The target is the transcriptional repressor NrdR: MKCPYCDHTDTRVSDSRESKDQTSIKRRRECQNCEKRFSTYEKVLKLDLEVRKSNGQIEEFNIQKIKRSLLKACEKRPITLEQIENVLDGVLKDLKKVKEDHIPTDAIGKFVLKNIKDLDEIAFLKYAIVHNNYSSMNDFMKEIDKIKDFKGITYRRKPQKKCD

The starting nanobody, numbered sequentially like the target: QVQLVESGGGLVQAGGSLRLSCAASGYTYSIWGMGWFRQAPGKEREGVAAMLFFGVRTLYADSVKGRFTISRDKGKNTVYLQMDSLKPEDTATYYCAAARKTDGGFVWAHWGQGTQVTVSS

The predicted pose of the binder on its target:
């Protein structure tokens, strides 16, 4: 990396730290010519993934959209920013396993739900409500208030034995 | 895919206790509730106890209220059925079930193989 003071190109990293959101790395650098120190940070410029929306339109994957949704679901929950970054890292790992060029939007939501399941049950529920097209927690609560007994949840088919 | 594995069944004398457990594995983040059903020979399968919507709703059959208690591990997909003051009428195959969200509500979509509970006098 070029030194901002003397333009010499031989600079060494002396320290590196990940940001709390794990989307960037802060590096402390020292110029080998003038010995002055400076800081840089590194982040992903572009992720080569595309998303297929429910209407069939294709758009570029946007990790910040997922982060905003997580922050909203985690609002007023005892969840640190570091924990949210760990969820995002897990979602990115799951997305990298997908072999398709175009990721369905509902698959992203499923990966988010997978990665927050054990973190906080209220945050999971808040995210799941939006993912399942409820307008609010109140709308969800109205639906479940109708379930008073076992008949309030249907059978798709007669129960059958399954092998383990 | 979701797999449910029951354990803890067996033979017990009337008045005794048993604790059933059910562990869910696989695509468990699709599960909105877990519960217990039972079926005696020649009878229809009936609901026993359920914990739904991450604990927001708990159901018990009238025949087991005050004797059976459903519980779960926090943050895990394992439920337990504590069965106290067992009666010969409680003799049945006990099945674990898991509920999924559908377009119009919820469905008991996943079932275990069952575990036998026999209560002798």
């Amino acid at each position: 990396m070029k030194c901002p003071y003397c333009d010499h190109t031989d600079t060494r990293v002396s320290d590196s730290r990940e940001s709390k959101d794990q989307t960037s790395i802060k590096r402390r650098r020292e110029c080998q010519n003038c010995e002055k120190r400076f800081s840089t940070y590194e982040k992903v410029l572009k992720l080569d993934l595309e998303v297929r929306k429910s209407n069939g339109q294709i758009e570029e994957f946007n990790i910040q959209k997922i982060k905003r949704s997580l922050l909203k679901a985690c609002e007023k929950r005892p969840i640190t920013l570091e924990q949210i970054e760990n969820v995002l890292d897990g979602v990115l790992k799951d997305l990298k396993k997908v072999k398709e060029d175009h990721i369905p939007t509902d698959a992203i939501g499923k990966f988010v739900l997978k990665n927050i399941k054990d973190l906080d049950e209220i945050a999971f529920l808040k995210y799941a409500i939006v993912h399942n097209n409820y307008s609010s927690m109140n709308d969800f609560m109205k639906e479940i208030d109708k379930i008073k007994d076992f008949k309030g949840i249907t059978y798709r088919r007669k129960p059958q034995k399954k092998c383990d | 895919q979701v797999q449910l594995v029951e354990s803890g069944g067996g033979l017990v004398q009337a008045g005794g206790s048993l604790r059933l457990s059910c562990a869910a594995s696989g695509y468990t983040y699709s599960i909105w509730g877990m519960g217990w059903f039972r079926q005696a020979p020649g009878k229809e399968r009936e609901g026993v106890a359920a914990m739904l919507f991450f604990g927001v709703r708990t159901l018990y059959a009238d025949s087991v209220k005050g004797r059976f208690t459903i519980s779960r591990d926090k943050g895990k997909n394992t439920v337990y059925l504590q069965m106290d003051s067992l009666k010969p009428e409680d003799t049945a195959t006990y099945y674990c079930a898991a509920a999924r969200k559908t377009d119009g509500g919820f469905v008991w979509a996943h079932w275990g193989q069952g575990t036998q509970v026999t209560v002798s006098s």

None of these binders has been made or tested; all structures and binding effects are predictions.

## Mutant 1

Combining p.Val56Trp and p.Val107Ile is predicted to strengthen binding. In CDR2, Val56 touches target Met141 and Ile144. Tryptophan keeps both, reaches Phe124, Leu125 and Phe140, and hydrogen-bonds to Glu121, as suits a large ring with a polar NH. In CDR3, Ile107 keeps target Arg156 but loses Thr154. Trp56 looks like the main contributor, though neither mutation is tried alone and the pose shifts. This mutant becomes the current lead.

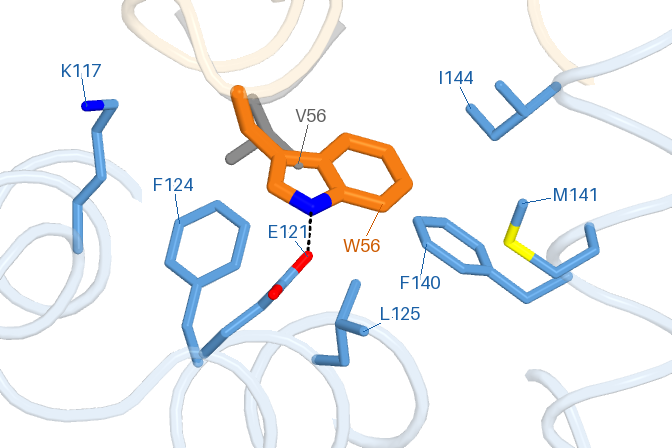
The p.Val56Trp site, with the old side chain gray, the new one orange, and target residues including Glu121, Phe124 and Phe140 blue. Only one of the repeated predictions is pictured each time, with dashes for its possible hydrogen bonds; the text counts only contacts that most of the models share.

## Mutant 2

Modeling suggests that with p.Ile31Gln and p.Lys101Thr the binder loses much of its affinity. In the current lead, CDR1's Ile31 only grazes target Lys110, while CDR3's Lys101 lies against Asn132 and Tyr134. Threonine may be too short to replace that lysine, but the mutant has no reliable pose, and either mutation could be responsible. Both are dropped.

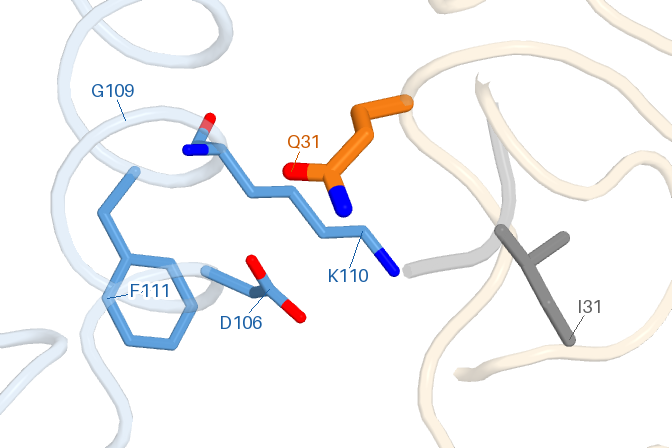
The p.Ile31Gln mutation, overlaid on the lead's pose near target Asp106 and Lys110.

## Mutant 3

Applying p.Tyr27Trp and p.Phe54Val yields a far looser binder in the model. CDR1's Tyr27 rests on target Pro104 and hydrogen-bonds to Asp106, while CDR2's Phe54 lies against Lys110, Leu113, Lys114 and Lys117. The mutations remove a hydroxyl from one site and a broad ring from the other, and no convincing pose emerges. The current lead stays.

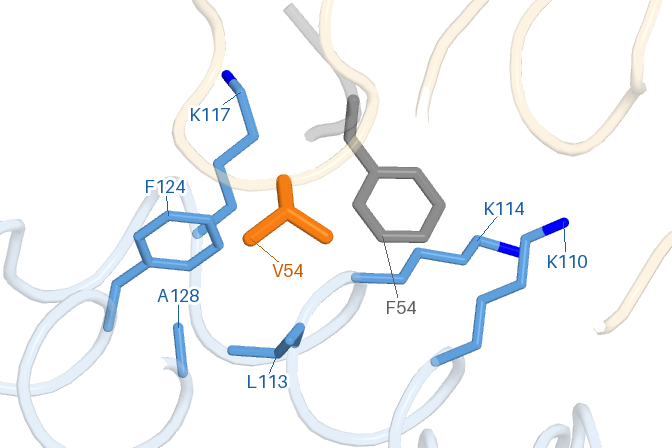
The p.Phe54Val mutation, overlaid on the lead's pose beside target Lys110, Leu113, Lys114 and Lys117.

## Mutant 4

The mutation p.Ala109Pro renders the binder less sticky in the prediction. Neither residue holds a steady target contact at this CDR3 position, yet the pose moves. Binder Trp32, Leu59 and Phe106 lose target His131, Phe150 and Tyr134, respectively, although binder Lys101 gains a hydrogen bond to Asn132. Proline's restricted backbone may reshape the loop. It is not kept.

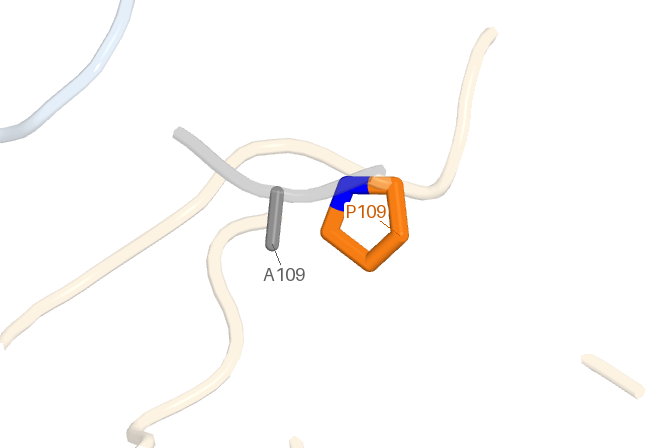
The p.Ala109Pro site, with no target residue near enough to draw.

## Mutant 5

Introducing p.Phe106Trp leaves predicted binding essentially unchanged. Phe106, in CDR3, contacts target Tyr134, Phe140, Ile144 and Ile147. Tryptophan keeps Ile147, exchanges Phe140 and Ile144 for Asn132 and Glu143, and hydrogen-bonds to Tyr134. The new polar interactions seem to offset the lost hydrophobic ones, and the current lead retains phenylalanine.

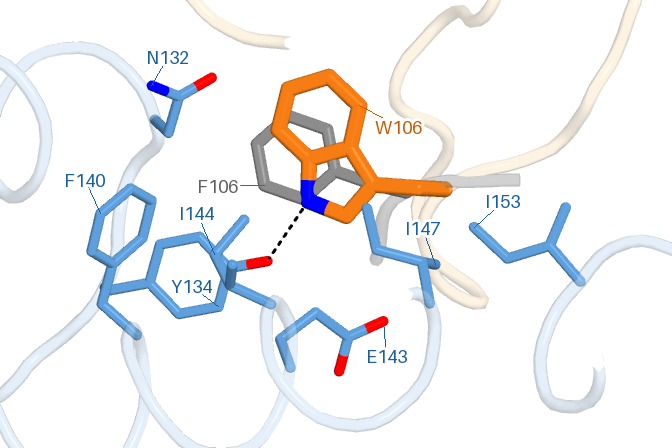
The p.Phe106Trp site among target Asn132, Tyr134, Phe140, Glu143 and Ile147.

## Mutant 6

With p.Ser30Val and p.Phe106Leu, modeling suggests a loss of affinity. In CDR1, Ser30 brushes target Asp106, whereas valine reaches Leu113. Binder Leu106 keeps target Ile147 and makes a backbone hydrogen bond with Thr154, but gives up Tyr134, Phe140 and Ile144. The pose shifts, and binder Tyr27 and Tyr29 lose contacts too. Since tryptophan is tolerated, position 106 may need an aromatic ring, though Val30 could share the blame. Neither mutation is kept.

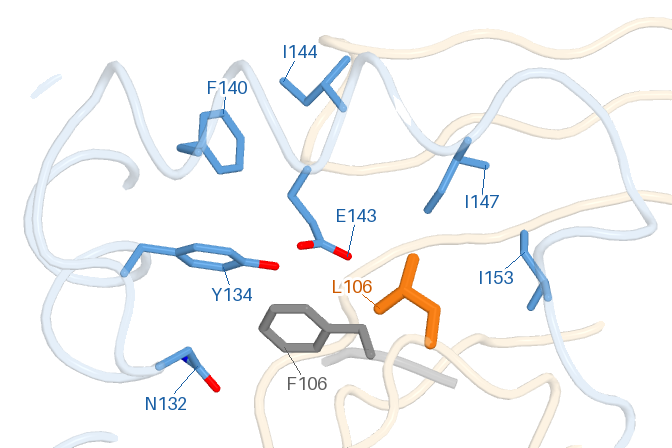
The p.Phe106Leu site near target Tyr134, Phe140, Ile144 and Ile147.

## Mutant 7

Together, p.Gly104Ser and p.Trp108Tyr, both in CDR3, yield a binder predicted to be tighter. Serine, like glycine, scarcely reaches target Glu143. Tyr108 preserves tryptophan's packing against target Ile147 and Phe150 and adds a hydrogen bond to the Ile147 backbone. That bond is a plausible source of the gain, although serine could also steady the loop. Both mutations enter the current lead.

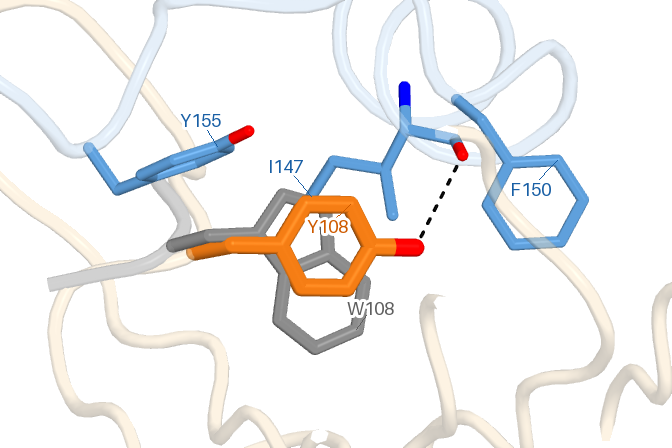
The p.Trp108Tyr site beside target Ile147, Phe150 and Tyr155.

## Mutant 8

In the model, p.Phe53Trp makes the binder far less sticky. Phe53, in CDR2, sits against target Phe124, Phe140 and Ile144. Tryptophan keeps these and adds Ala128, but the pose shifts. Despite some new contacts elsewhere, binder Tyr27, Tyr29 and Trp32 lose target Pro104, Asp106 and His131, respectively. The larger ring may fit only by displacing CDR1, and it is discarded.

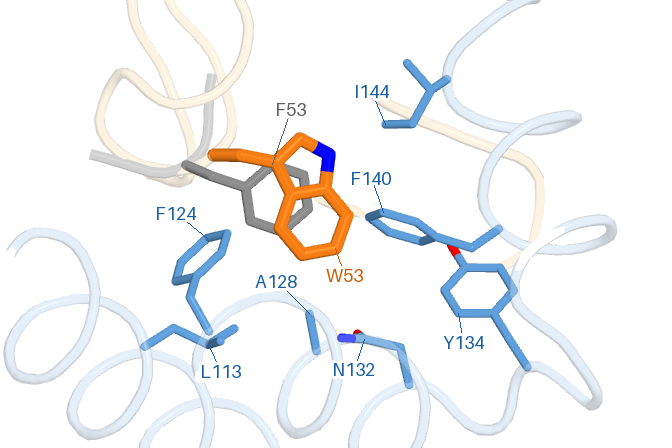
The p.Phe53Trp site among target Phe124, Ala128, Phe140 and Ile144.

## Mutant 9

On its own, p.Phe54Val is predicted to weaken binding sharply, and no dependable pose is found. Phenylalanine spans target Leu113 and the neighboring Lys110, Lys114 and Lys117. Lysine stems offer considerable hydrocarbon surface, which valine is probably too small to cover. This mutation could therefore explain mutant 3 without any harm from Trp27. Phe54 stays.

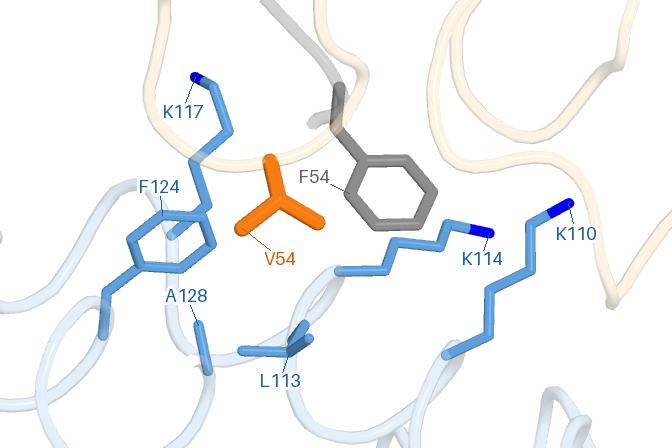
The p.Phe54Val mutation, overlaid on the lead's pose against target Leu113 and Lys110, Lys114 and Lys117.

## Mutant 10

Modeling suggests that p.Thr28Glu and p.Ser30Asn, both in CDR1, cost a great deal of affinity. Thr28 has a backbone hydrogen bond to target Lys110, which glutamate hardly touches despite its complementary charge. Asn30 loses serine's marginal contact with target Asp106. Binder Tyr29 also loses target Phe111, and binder Asn77 its bond to Lys110. CDR1 appears less well seated, and a new salt bridge from binder Arg57 to target Asp145 does not compensate. Both mutations are dropped.

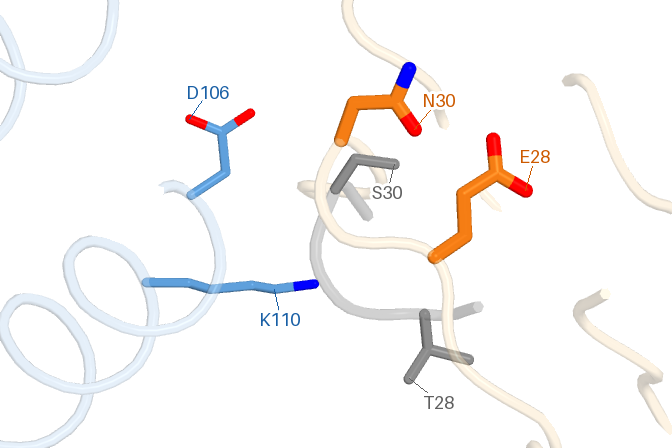
The p.Thr28Glu and p.Ser30Asn sites near target Asp106 and Lys110.

## Mutant 11

Applying p.Phe53Glu yields a much looser predicted binder, with no trustworthy pose. A carboxylate is likely costly to bury where phenylalanine meets target Phe124, Phe140 and Ile144. Taken with the tryptophan result, this suggests the site selects for both hydrophobicity and size. The current lead is unchanged.

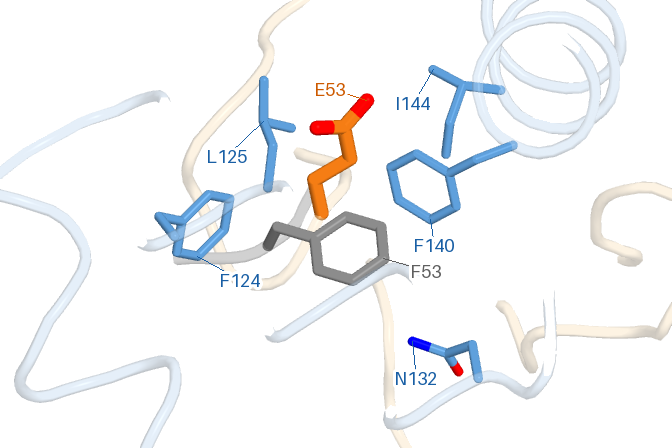
The p.Phe53Glu mutation, overlaid on the lead's pose near target Phe124, Phe140 and Ile144.

## Mutant 12

The reversions p.Trp56Val and p.Ile107Val render the binder far less sticky in the model, leaving its pose uncertain. Trp56 bonds to target Glu121 and covers the hydrophobic patch from Phe124 to Ile144, whereas Ile107 now just skims Ile147. That contrast again points to the tryptophan, without isolating it. The current lead keeps Trp56 and Ile107.

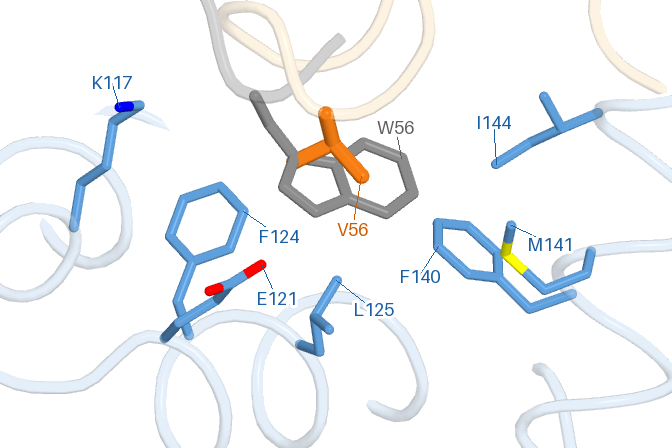
The p.Trp56Val site near target Glu121, Phe124, Leu125, Phe140, Met141 and Ile144.

## Mutant 13

Pairing p.Trp32Met with p.Phe54Ala is predicted to weaken binding severely, and the model finds no credible pose. CDR1's Trp32 contacts target Lys110, Leu113 and His131, sharing the first two with Phe54, so both rings leave the same surface at once. Since valine is already too little at position 54, alanine may suffice to explain the loss, leaving methionine's effect unknown. Neither is kept.

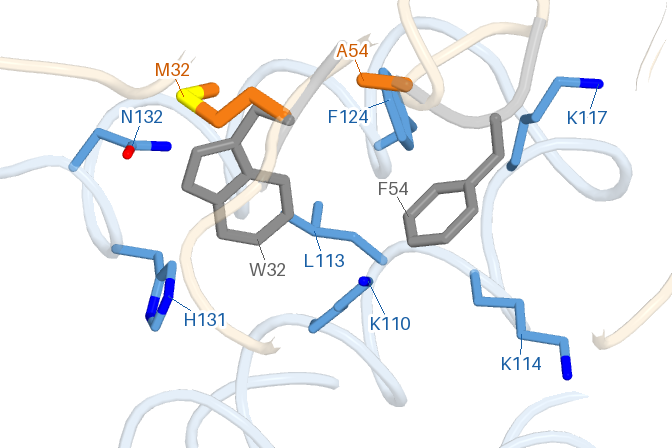
The p.Trp32Met and p.Phe54Ala mutations, overlaid on the lead's pose near target Lys110, Leu113 and His131.

## Mutant 14

With p.Ala99Leu, the binder gains affinity in the model. Alanine at this CDR3 position hardly reaches target Ile147, while leucine packs against it, probably filling a hydrophobic gap. The gain comes even though binder Asn77 and Tyr108 lose their hydrogen bonds to target Lys110 and Ile147, and binder Phe106 loses Ile144. Leu99 joins the current lead.

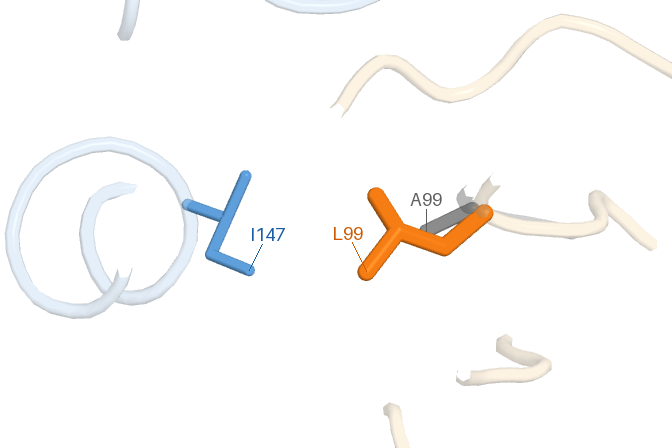
The p.Ala99Leu site next to target Ile147.

## Mutant 15

Applying p.Arg57Val and p.Leu59Val in CDR2 yields a tighter predicted binder. Arg57 forms a salt bridge with target Glu121 but also lies close to the like charge of Lys148. Valine gives up the bridge and keeps the Lys148 packing without the repulsion. Val59 retains target Lys148 and Phe150 but releases Ile147. Binder Tyr108 regains its bond to Ile147 and adds a backbone bond with Gly152, while binder Phe53 loses Phe124 and Phe140. Charge relief and a better-seated CDR3 may both help, though the mutations cannot be separated. Both are carried forward.

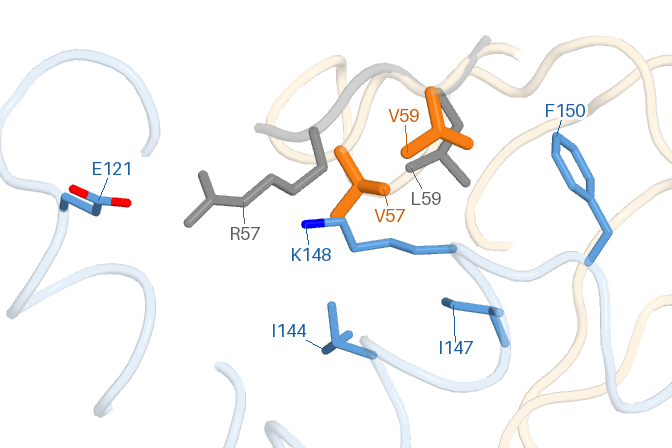
The p.Arg57Val and p.Leu59Val sites near target Glu121, Ile147, Lys148 and Phe150.

## Mutant 16

The mutation p.Ala109Thr leaves the binder about as sticky as before in the prediction. Alanine grazes target Thr154, and threonine makes no lasting contact. This fits the idea that proline's earlier cost comes from the backbone rather than the side chain. The current lead keeps alanine.

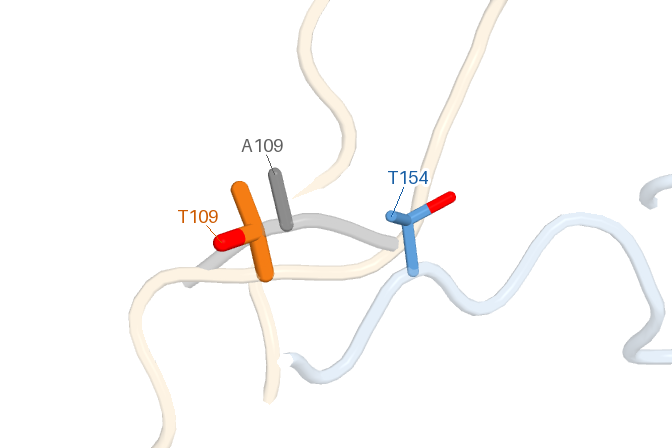
The p.Ala109Thr site near target Thr154.

## The resulting design

The best design is mutant 15, which carries p.Val56Trp, p.Arg57Val, p.Leu59Val, p.Ala99Leu, p.Gly104Ser, p.Val107Ile and p.Trp108Tyr. It is predicted to bind far better than the starting nanobody, with a confidently modeled interface.

Its sequence is: QVQLVESGGGLVQAGGSLRLSCAASGYTYSIWGMGWFRQAPGKEREGVAAMLFFGWVTVYADSVKGRFTISRDKGKNTVYLQMDSLKPEDTATYYCAALRKTDSGFIYAHWGQGTQVTVSS

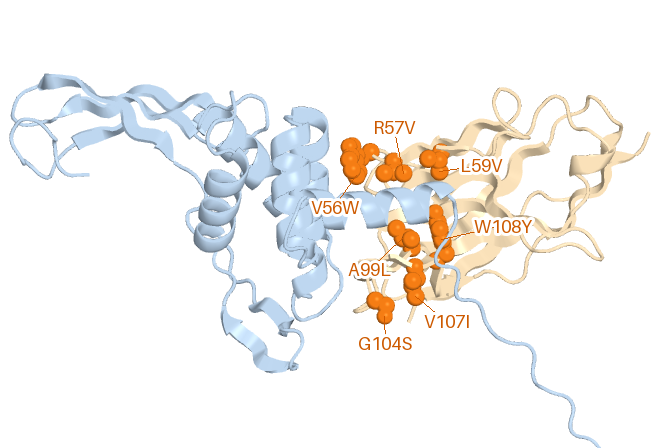
The final complex, with the target pale blue, the binder pale orange and the side chains changed from the start as orange spheres.

## What NrdR wants from a binder

The predictions favor aromatic side chains over the target's helices. Binder Trp56 covers the patch around target Phe124, Phe140 and Ile144 and bonds to Glu121. Binder Phe54 covers target Leu113 and its neighboring lysines, alongside Trp32. Position 53 prefers phenylalanine to either tryptophan or glutamate, while position 106 accepts phenylalanine or tryptophan.

Around target Ile147, Lys148 and Phe150, the models favor leucine at binder position 99 and, with less certain individual credit, valines at 57 and 59 and tyrosine at 108. Tyr108 also hydrogen-bonds to the backbone of the target's Gly152 and Thr154, while CDR1 holds target Lys110 through backbone hydrogen bonds.

The predictions argue against shrinking binder Phe54, enlarging or charging Phe53, and placing proline at 109. More tentatively, they disfavor shrinking Trp56, disturbing CDR1's hold on target Lys110, and putting a positive charge beside target Lys148.